Interviewer: The target is a DUF7600 domain-containing protein from Penicillium, possibly just one domain of it: MRCFAKHEIFTQSVPFSRDVVGLAVSVLPDPRSDPDSQHTFVAGLELIYPGNMPNAVLGYRLPGNQIMIDLQARPLKGFEVMIGEGGIHAILPLFHAMKDWIGKPVDGFHEARGPVRLSTDNEILAISADFDEIGNYIPSWLRILAMKGSGFNGNWLT

The starting design is this minibinder: MKKISREEAIERMMKRAEELHREARREAAEMGLRAYGLTIIVLIKDGETFDLQTVSAFEIPLEKER

This is the structural model for those sequences.
Amino acid sequence: MRCFAKHEIFTQSVPFSRDVVGLAVSVLPDPRSDPDSQHTFVAGLELIYPGNMPNAVLGYRLPGNQIMIDLQARPLKGFEVMIGEGGIHAILPLFHAMKDWIGKPVDGFHEARGPVRLSTDNEILAISADFDEIGNYIPSWLRILAMKGSGFNGNWLT
Amino acid sequence: MKKISREEAIERMMKRAEELHREARREAAEMGLRAYGLTIIVLIKDGETFDLQTVSAFEIPLEKER
């Protein structure tokens, strides 16, 4: 039984190579946001490689809802993520001095506790993350989102 | 003397991360919580040691019944 039949949360992993040249971040609109605000959830991450190397997809690949990031031949050192109700609303790849968040976090939705940082000066070899099953017609679970990060581990709550 | 390839080692570490995520979810569920994680698997400077760096979130259930 390989399928994720009725599991709400599952884990996926992809290998990561320093040859990565880009990222494609898949986002979903947050249905709870104001019509004019268009806040988002991060649903997936695609690692883009040069030449004929196959790309790798972690989570969902949502064509038409992807934001492309050129790493400009700089090493990716990790991520910062904005954690809110129901998941990760925005992600910041850590390469060079990139400052533009991908996705639109809800301002003041939760007292933004600052971004959660997952970074290293060592070589990253793989990424694993938990994901919700995205059901198009499960309104009671619109808060269950594709990618979650730290929010209440011991490092933050002392 | 090397016993397994780098690629095989990465595969084993990814499976280990998935096991840890699953265990965390199970332990959290026993406490009535939902757990989610994000892990990067890192090769430490000695070129032979792997490390797993994880951030996790635990969602406290909404007050439903007492």

Designer: Every structure and binding effect here is computed, and none is measured.

Interviewer: What happens with the binder mutation Arg34 to Lys?

Designer: It is predicted to be harmless, and the starting design remains the baseline. In the binder's first strand, lysine still rests against the target's Ile9 but loses arginine's salt bridge to Asp132. The binder's Tyr36 gains a hydrogen bond to that aspartate, which may compensate.

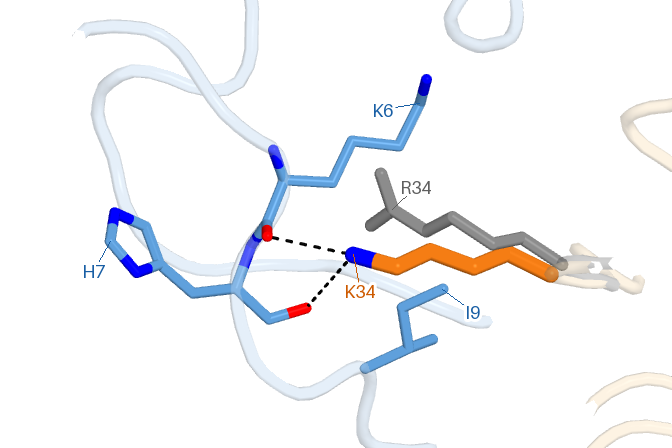
Arg34 to Lys near the target's His7 and Ile9, with the old side chain gray, the new one orange and target residues blue. In every panel, a dashed line is a polar contact in that particular model; the text follows the consensus of the predictions, so the two can differ.

Interviewer: And Gly37 to Ser, in the same strand?

Designer: The modelled interface improves, making this mutant the baseline. Both residues hydrogen bond through their backbone to the target's Asp130, so the contacts don't explain the gain. Serine is less flexible than glycine and may steady the strand.

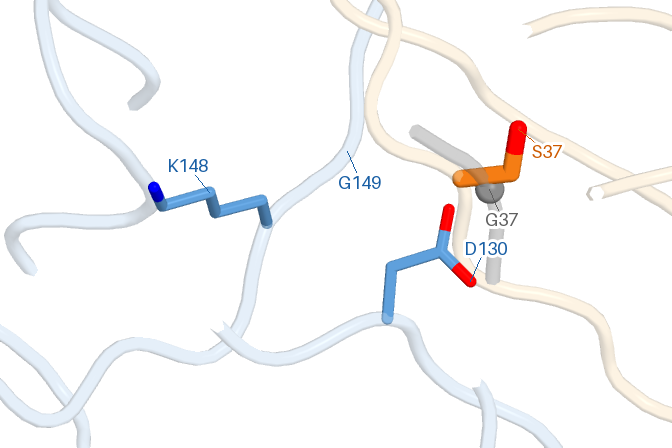
Gly37 to Ser, with the target's Asp130, Lys148 and Gly149.

Interviewer: How about Ile41 to Val?

Designer: The modelled interface holds steady, and the baseline stays. Either residue pairs its backbone with the target's Leu125 and Ala126 and sits against Ala126. Both are branched side chains suited to strands, and isoleucine's extra carbon seems dispensable.

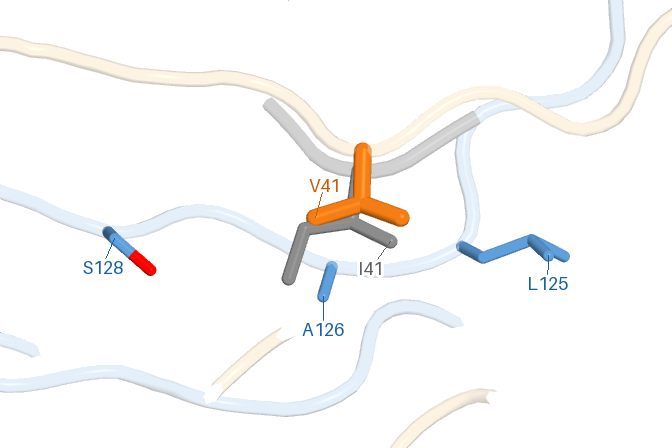
Ile41 to Val beside the target's Leu125, Ala126 and Ser128.

Interviewer: What about Ala24 to Arg, Ile44 to Met and Leu52 to Ile together?

Designer: The combination is predicted to be helpful, and all three join the baseline. Arg24, in the helix, reaches the target's Met147, where alanine had no lasting contact. Met44, in a loop, settles against the target's Asn122, which isoleucine only grazed. In the second strand, Leu52 merely brushed the target's Gly154, whereas Ile52 contacts Phe152 and pairs its backbone with Ser150. The broader contact may explain the gain, but no single mutation can take the credit.

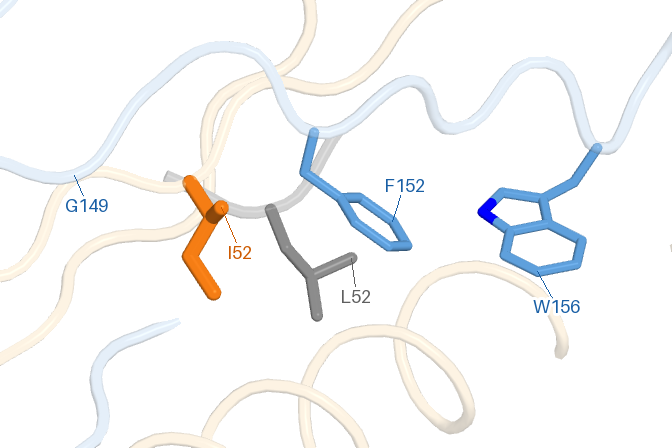
Leu52 to Ile, with the target's Gly149, Phe152 and Trp156.

Interviewer: Suppose we combine Arg34 to Leu, Phe50 to Tyr and Asp51 to Ser?

Designer: They are predicted to be harmless overall, and none is carried forward. Leu34 keeps the target's Ile9 but gives up His7 and the Asp132 salt bridge, which again looks expendable. Tyr50 stays on the target's Leu125 while trading Gly154 and Trp156 for Phe152. Ser51 lacks aspartate's hydrogen bond to the backbone of the target's Gly151.

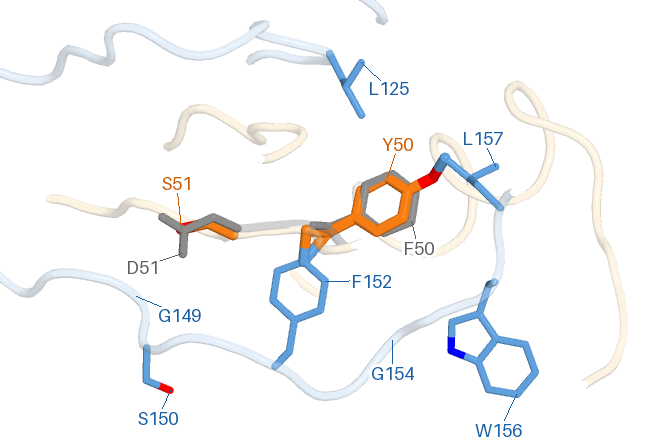
Phe50 to Tyr and Asp51 to Ser near the target's Leu125, Phe152 and Trp156.

Interviewer: And Ser5 to Thr, Glu18 to Asp and Arg25 to Tyr?

Designer: The modelled interface deteriorates, so the baseline stands. Position 5, in a loop, had little contact to lose. In the helix, the shorter Asp18 loses glutamate's hydrogen bond to the target's Ser13 and hardly reaches Thr11. Tyr25 still meets the target's Ile9, but arginine's hydrogen bond to Thr11 and salt bridge to Asp130 disappear. These polar losses are plausible causes, though their effects can't be separated.

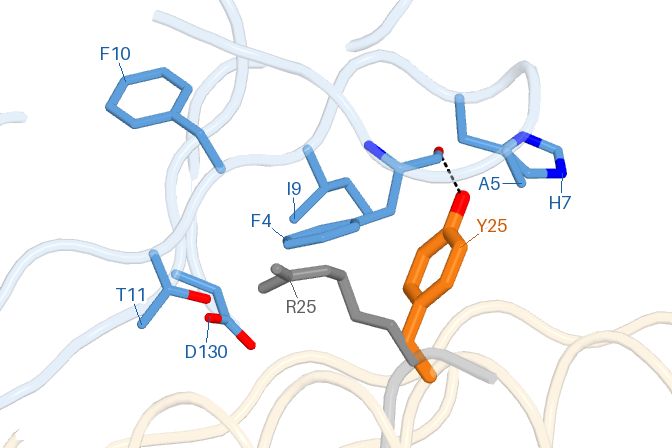
Arg25 to Tyr, with the target's Ile9, Thr11 and Asp130.

Interviewer: What does His21 to Phe do in that helix?

Designer: It is predicted to be very harmful and is dropped. Phenylalanine lies against the same target residues, Thr11, Ser128, Ala129 and Asp130, but cannot make histidine's hydrogen bond to Asp130. The binder's second strand also loses contact with the target's Lys148. Filling this site is apparently not enough, perhaps because the aspartate needs a polar partner.

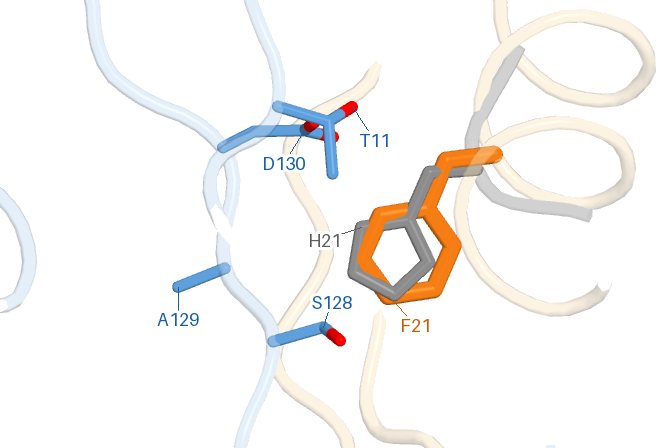
His21 to Phe among the target's Thr11, Ser128, Ala129 and Asp130.

Interviewer: What about Ile60 to Tyr, in the second strand?

Designer: The modelled interface fares about the same, and isoleucine stays. It lies against the target's Trp141 and Arg143, while tyrosine finds no stable partner. That packing seems to contribute little in this baseline.

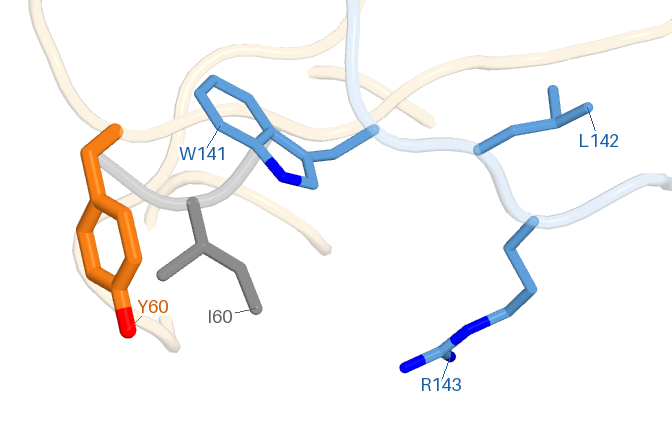
Ile60 to Tyr near the target's Trp141, Leu142 and Arg143.

Interviewer: And Gln53 to Arg?

Designer: This is predicted to be harmless, and it isn't adopted. Arginine preserves glutamine's hydrogen bond to the backbone of the target's Ser119 but loses contact with Leu118 and Lys148. This second-strand position seems to accept either long, polar side chain.

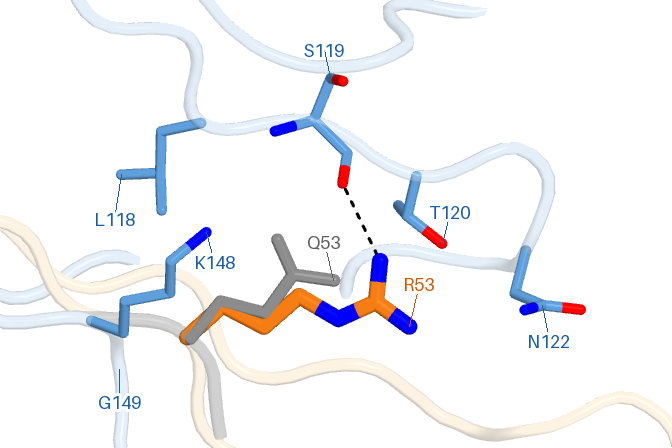
Gln53 to Arg, with the target's Leu118, Ser119 and Lys148.

Interviewer: How does Ala57 to Ile fare?

Designer: There is no real change in the modelled interface, so alanine remains. Both residues touch the target's Ile83 and Ile144 from the second strand. This hydrophobic patch appears to accommodate extra bulk without rewarding it.

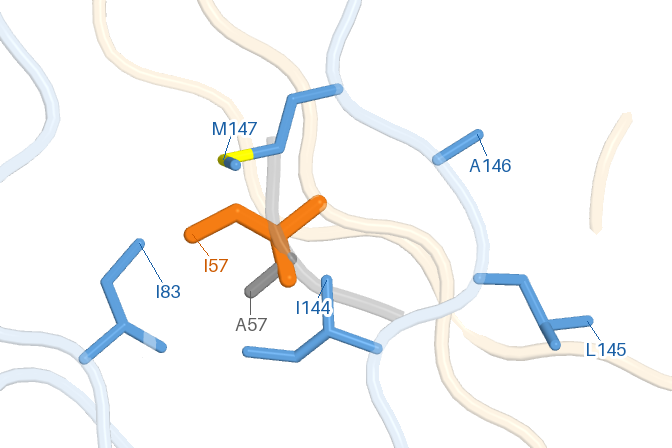
Ala57 to Ile beside the target's Ile83 and Ile144.

Interviewer: And Ile4 to Val, in the loop before the helix?

Designer: The mutation is predicted to be harmless, leaving the baseline as it is. The shorter valine loses isoleucine's contact with the target's Trp156, as do the binder's Ala9 and Phe50. Packing on this target loop may therefore be secondary.

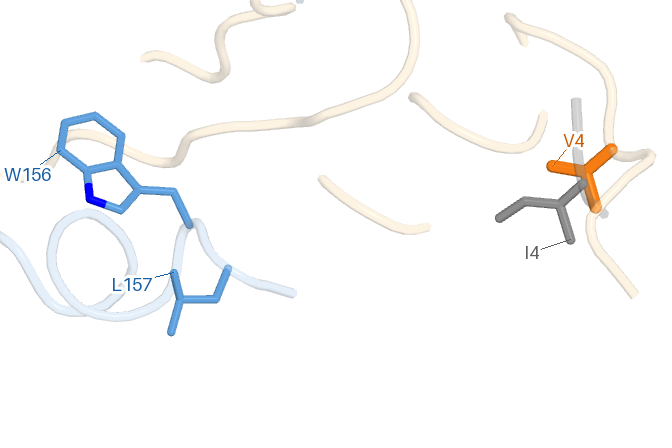
Ile4 to Val near the target's Trp156 and Leu157.

Interviewer: What about Ile40 to Leu, in the first strand?

Designer: The modelled interface improves, and Leu40 enters the baseline. Isoleucine touched the target's Leu118, Ser119 and Ile124. Leucine keeps Leu118 and Ile124, leaves Ser119, and reaches Phe79 and Ile127. It is the same size but branches farther from the backbone, which probably suits this hydrophobic pocket. The binder's Phe58 and Ile60 also gain backbone pairing with the target's Arg143 and Trp141, although the binder's Thr54 loses its pairing with Lys148.

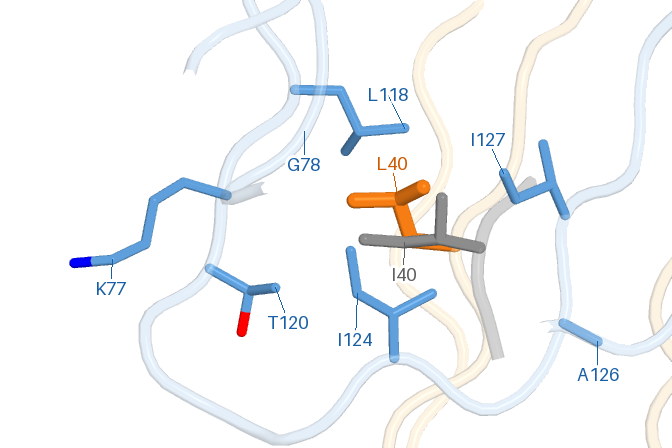
Ile40 to Leu, with the target's Leu118, Ile124 and Ile127.

Interviewer: And Phe58 to Leu?

Designer: That is predicted to be harmful, so phenylalanine stays. It rests on the target's Leu145 and pairs its backbone with Arg143, whereas leucine holds neither. The binder shifts, and its Ile60 loses backbone pairing with the target's Trp141. The broad ring may help seat this stretch of the second strand.

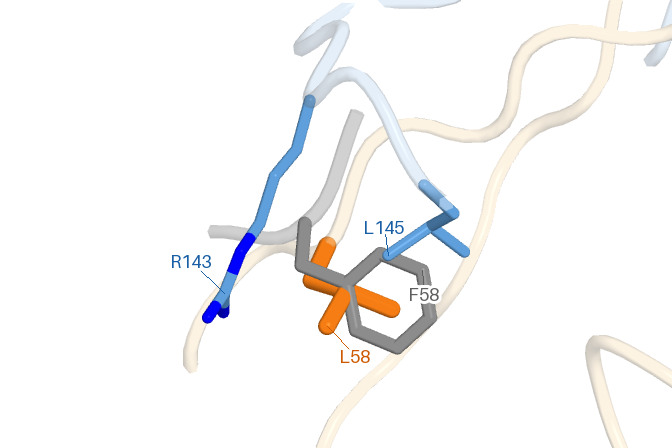
Phe58 to Leu beside the target's Arg143 and Leu145.

Interviewer: What happens with Phe50 to Trp?

Designer: The modelled interface is essentially unchanged, as is the baseline. Tryptophan retains contact with the target's Leu125 and Trp156 and the backbone pairing with Phe152, while its packing moves from Phe152 to Gly154. There seems to be room for a larger ring.

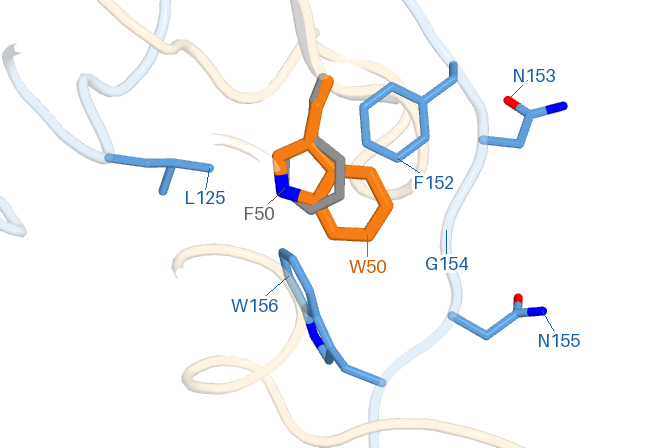
Phe50 to Trp among the target's Leu125, Phe152, Gly154 and Trp156.

Interviewer: How about Ala9 to Val, Tyr36 to Gln and Thr39 to Ile?

Designer: The modelled interface deteriorates sharply, and the mutant is set aside. Val9, in the helix, loses alanine's contact with the target's Trp156. Gln36 still hydrogen bonds to the target's Asp132 and touches Ile9 and Asp130, but lacks tyrosine's packing on Gly87 and Asp132. Ile39 keeps threonine's backbone pairing with the target's Ser128. Losing the ring or adding bulk could matter, but these modest contact changes don't identify a culprit.

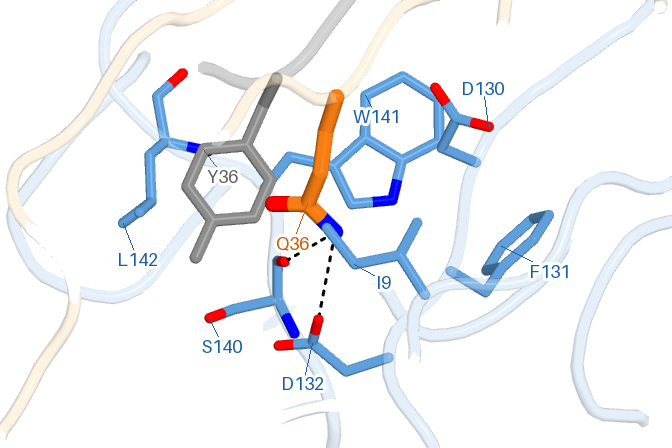
Tyr36 to Gln, with the target's Ile9, Asp130 and Asp132.

Interviewer: And Leu40 to Ala?

Designer: It is predicted to be severely harmful, and leucine is retained. Alanine loses the target's Phe79 and Ile127 and only skims Leu118, Ile124 and Ala126. The binder shifts, and contacts with the target's Trp156 and Leu157 fall away. Taken with the isoleucine result, this suggests the pocket needs both hydrophobic volume and a matching shape.

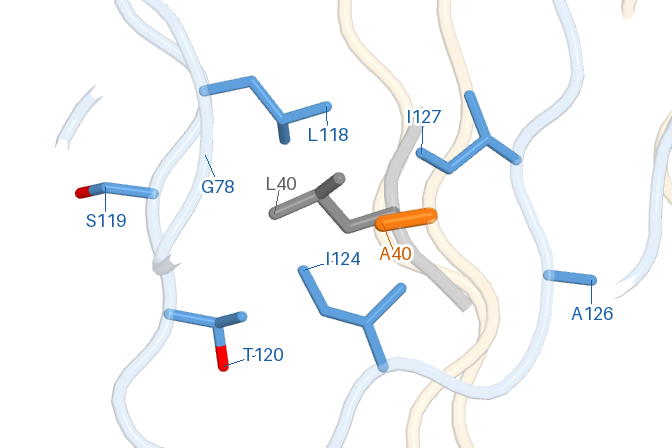
Leu40 to Ala near the target's Leu118, Ile124, Ala126 and Ile127.

Interviewer: What does Phe50 to Tyr do by itself?

Designer: It is predicted to be harmless, and the baseline keeps phenylalanine. The binder shifts, and tyrosine holds the target's Leu125 but loses Phe152 and Trp156. Every ring tried here keeps Leu125, which may be the contact that counts.

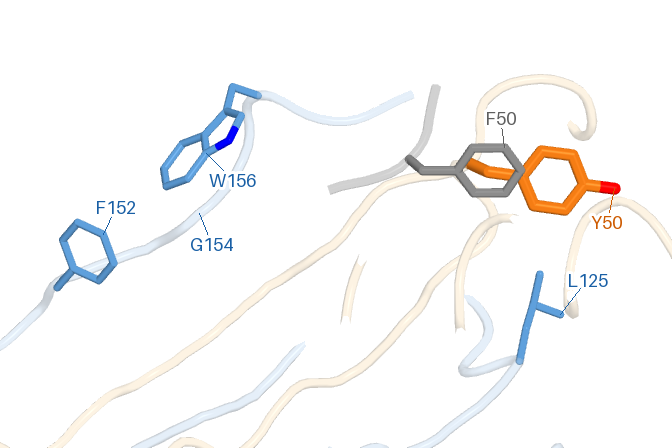
Phe50 to Tyr, with the target's Leu125, Phe152 and Trp156.

Interviewer: And His21 to Arg, Tyr36 to Phe and Ile41 to Val?

Designer: The modelled interface deteriorates greatly, so none is kept. Of histidine's target partners, Arg21 retains only Thr11, losing the Asp130 hydrogen bond despite its positive charge. Phe36 trades the target's Gly87 for Leu142 and, lacking a hydroxyl, cannot hydrogen bond to Asp132. Val41 keeps isoleucine's contacts and was tolerated alone earlier. Position 21 is a likely cause, given the phenylalanine result there, but position 36 may contribute.

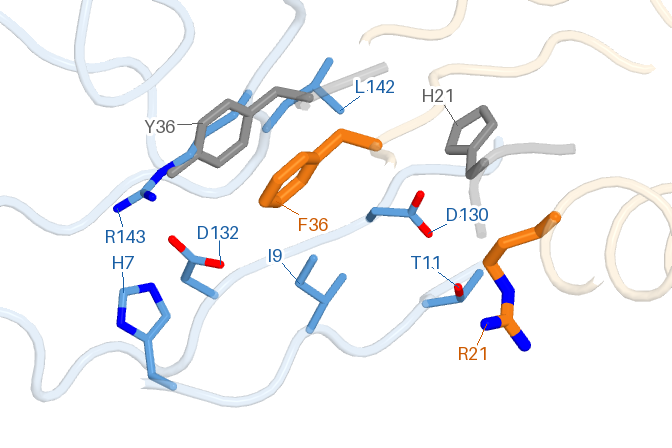
Tyr36 to Phe and His21 to Arg near the target's Thr11, Asp130 and Asp132.

Interviewer: Which design comes out best overall?

Designer: The one carrying Ala24 to Arg, Gly37 to Ser, Ile40 to Leu, Ile44 to Met and Leu52 to Ile. Its modelled interface is far better than the starting one and is predicted with confidence: MKKISREEAIERMMKRAEELHRERRREAAEMGLRAYSLTLIVLMKDGETFDIQTVSAFEIPLEKER

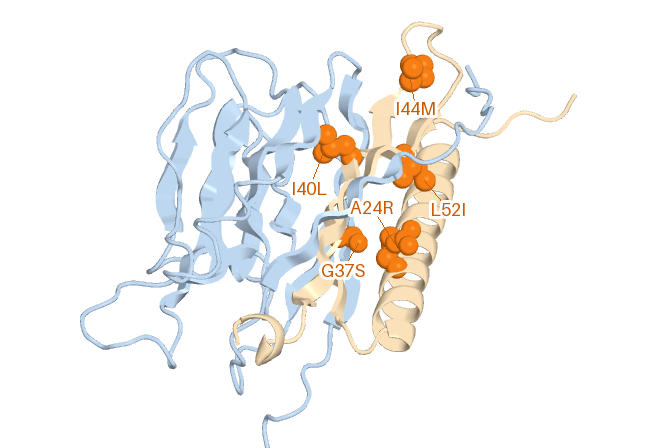
The whole final complex, with the target pale blue, the binder pale orange and side chains that differ from the start as orange spheres.

Interviewer: So what does this target want from a binder?

Designer: The predictions favor backbone pairing along two target stretches, Glu123 to Asp130 for the binder's first strand and Trp141 to Leu145 for its second. They prefer serine over glycine at binder position 37, leucine at 40 in the pocket of Phe79, Leu118, Ile124 and Ile127, and phenylalanine at 58 against Leu145. From the helix, they favor His21 hydrogen bonding to the target's Asp130.

Support is less direct for the binder's Glu18, Arg25 and Tyr36 as polar partners, and for Arg24, Met44 and Ile52, since these changed only in groups. Binder positions 4, 34, 41, 53, 57 and 60 tolerate the substitutions tried, and 50 accepts phenylalanine, tyrosine or tryptophan. The predictions argue against shrinking the side chains at 40 or 58, or replacing His21 with a ring that cannot hydrogen bond.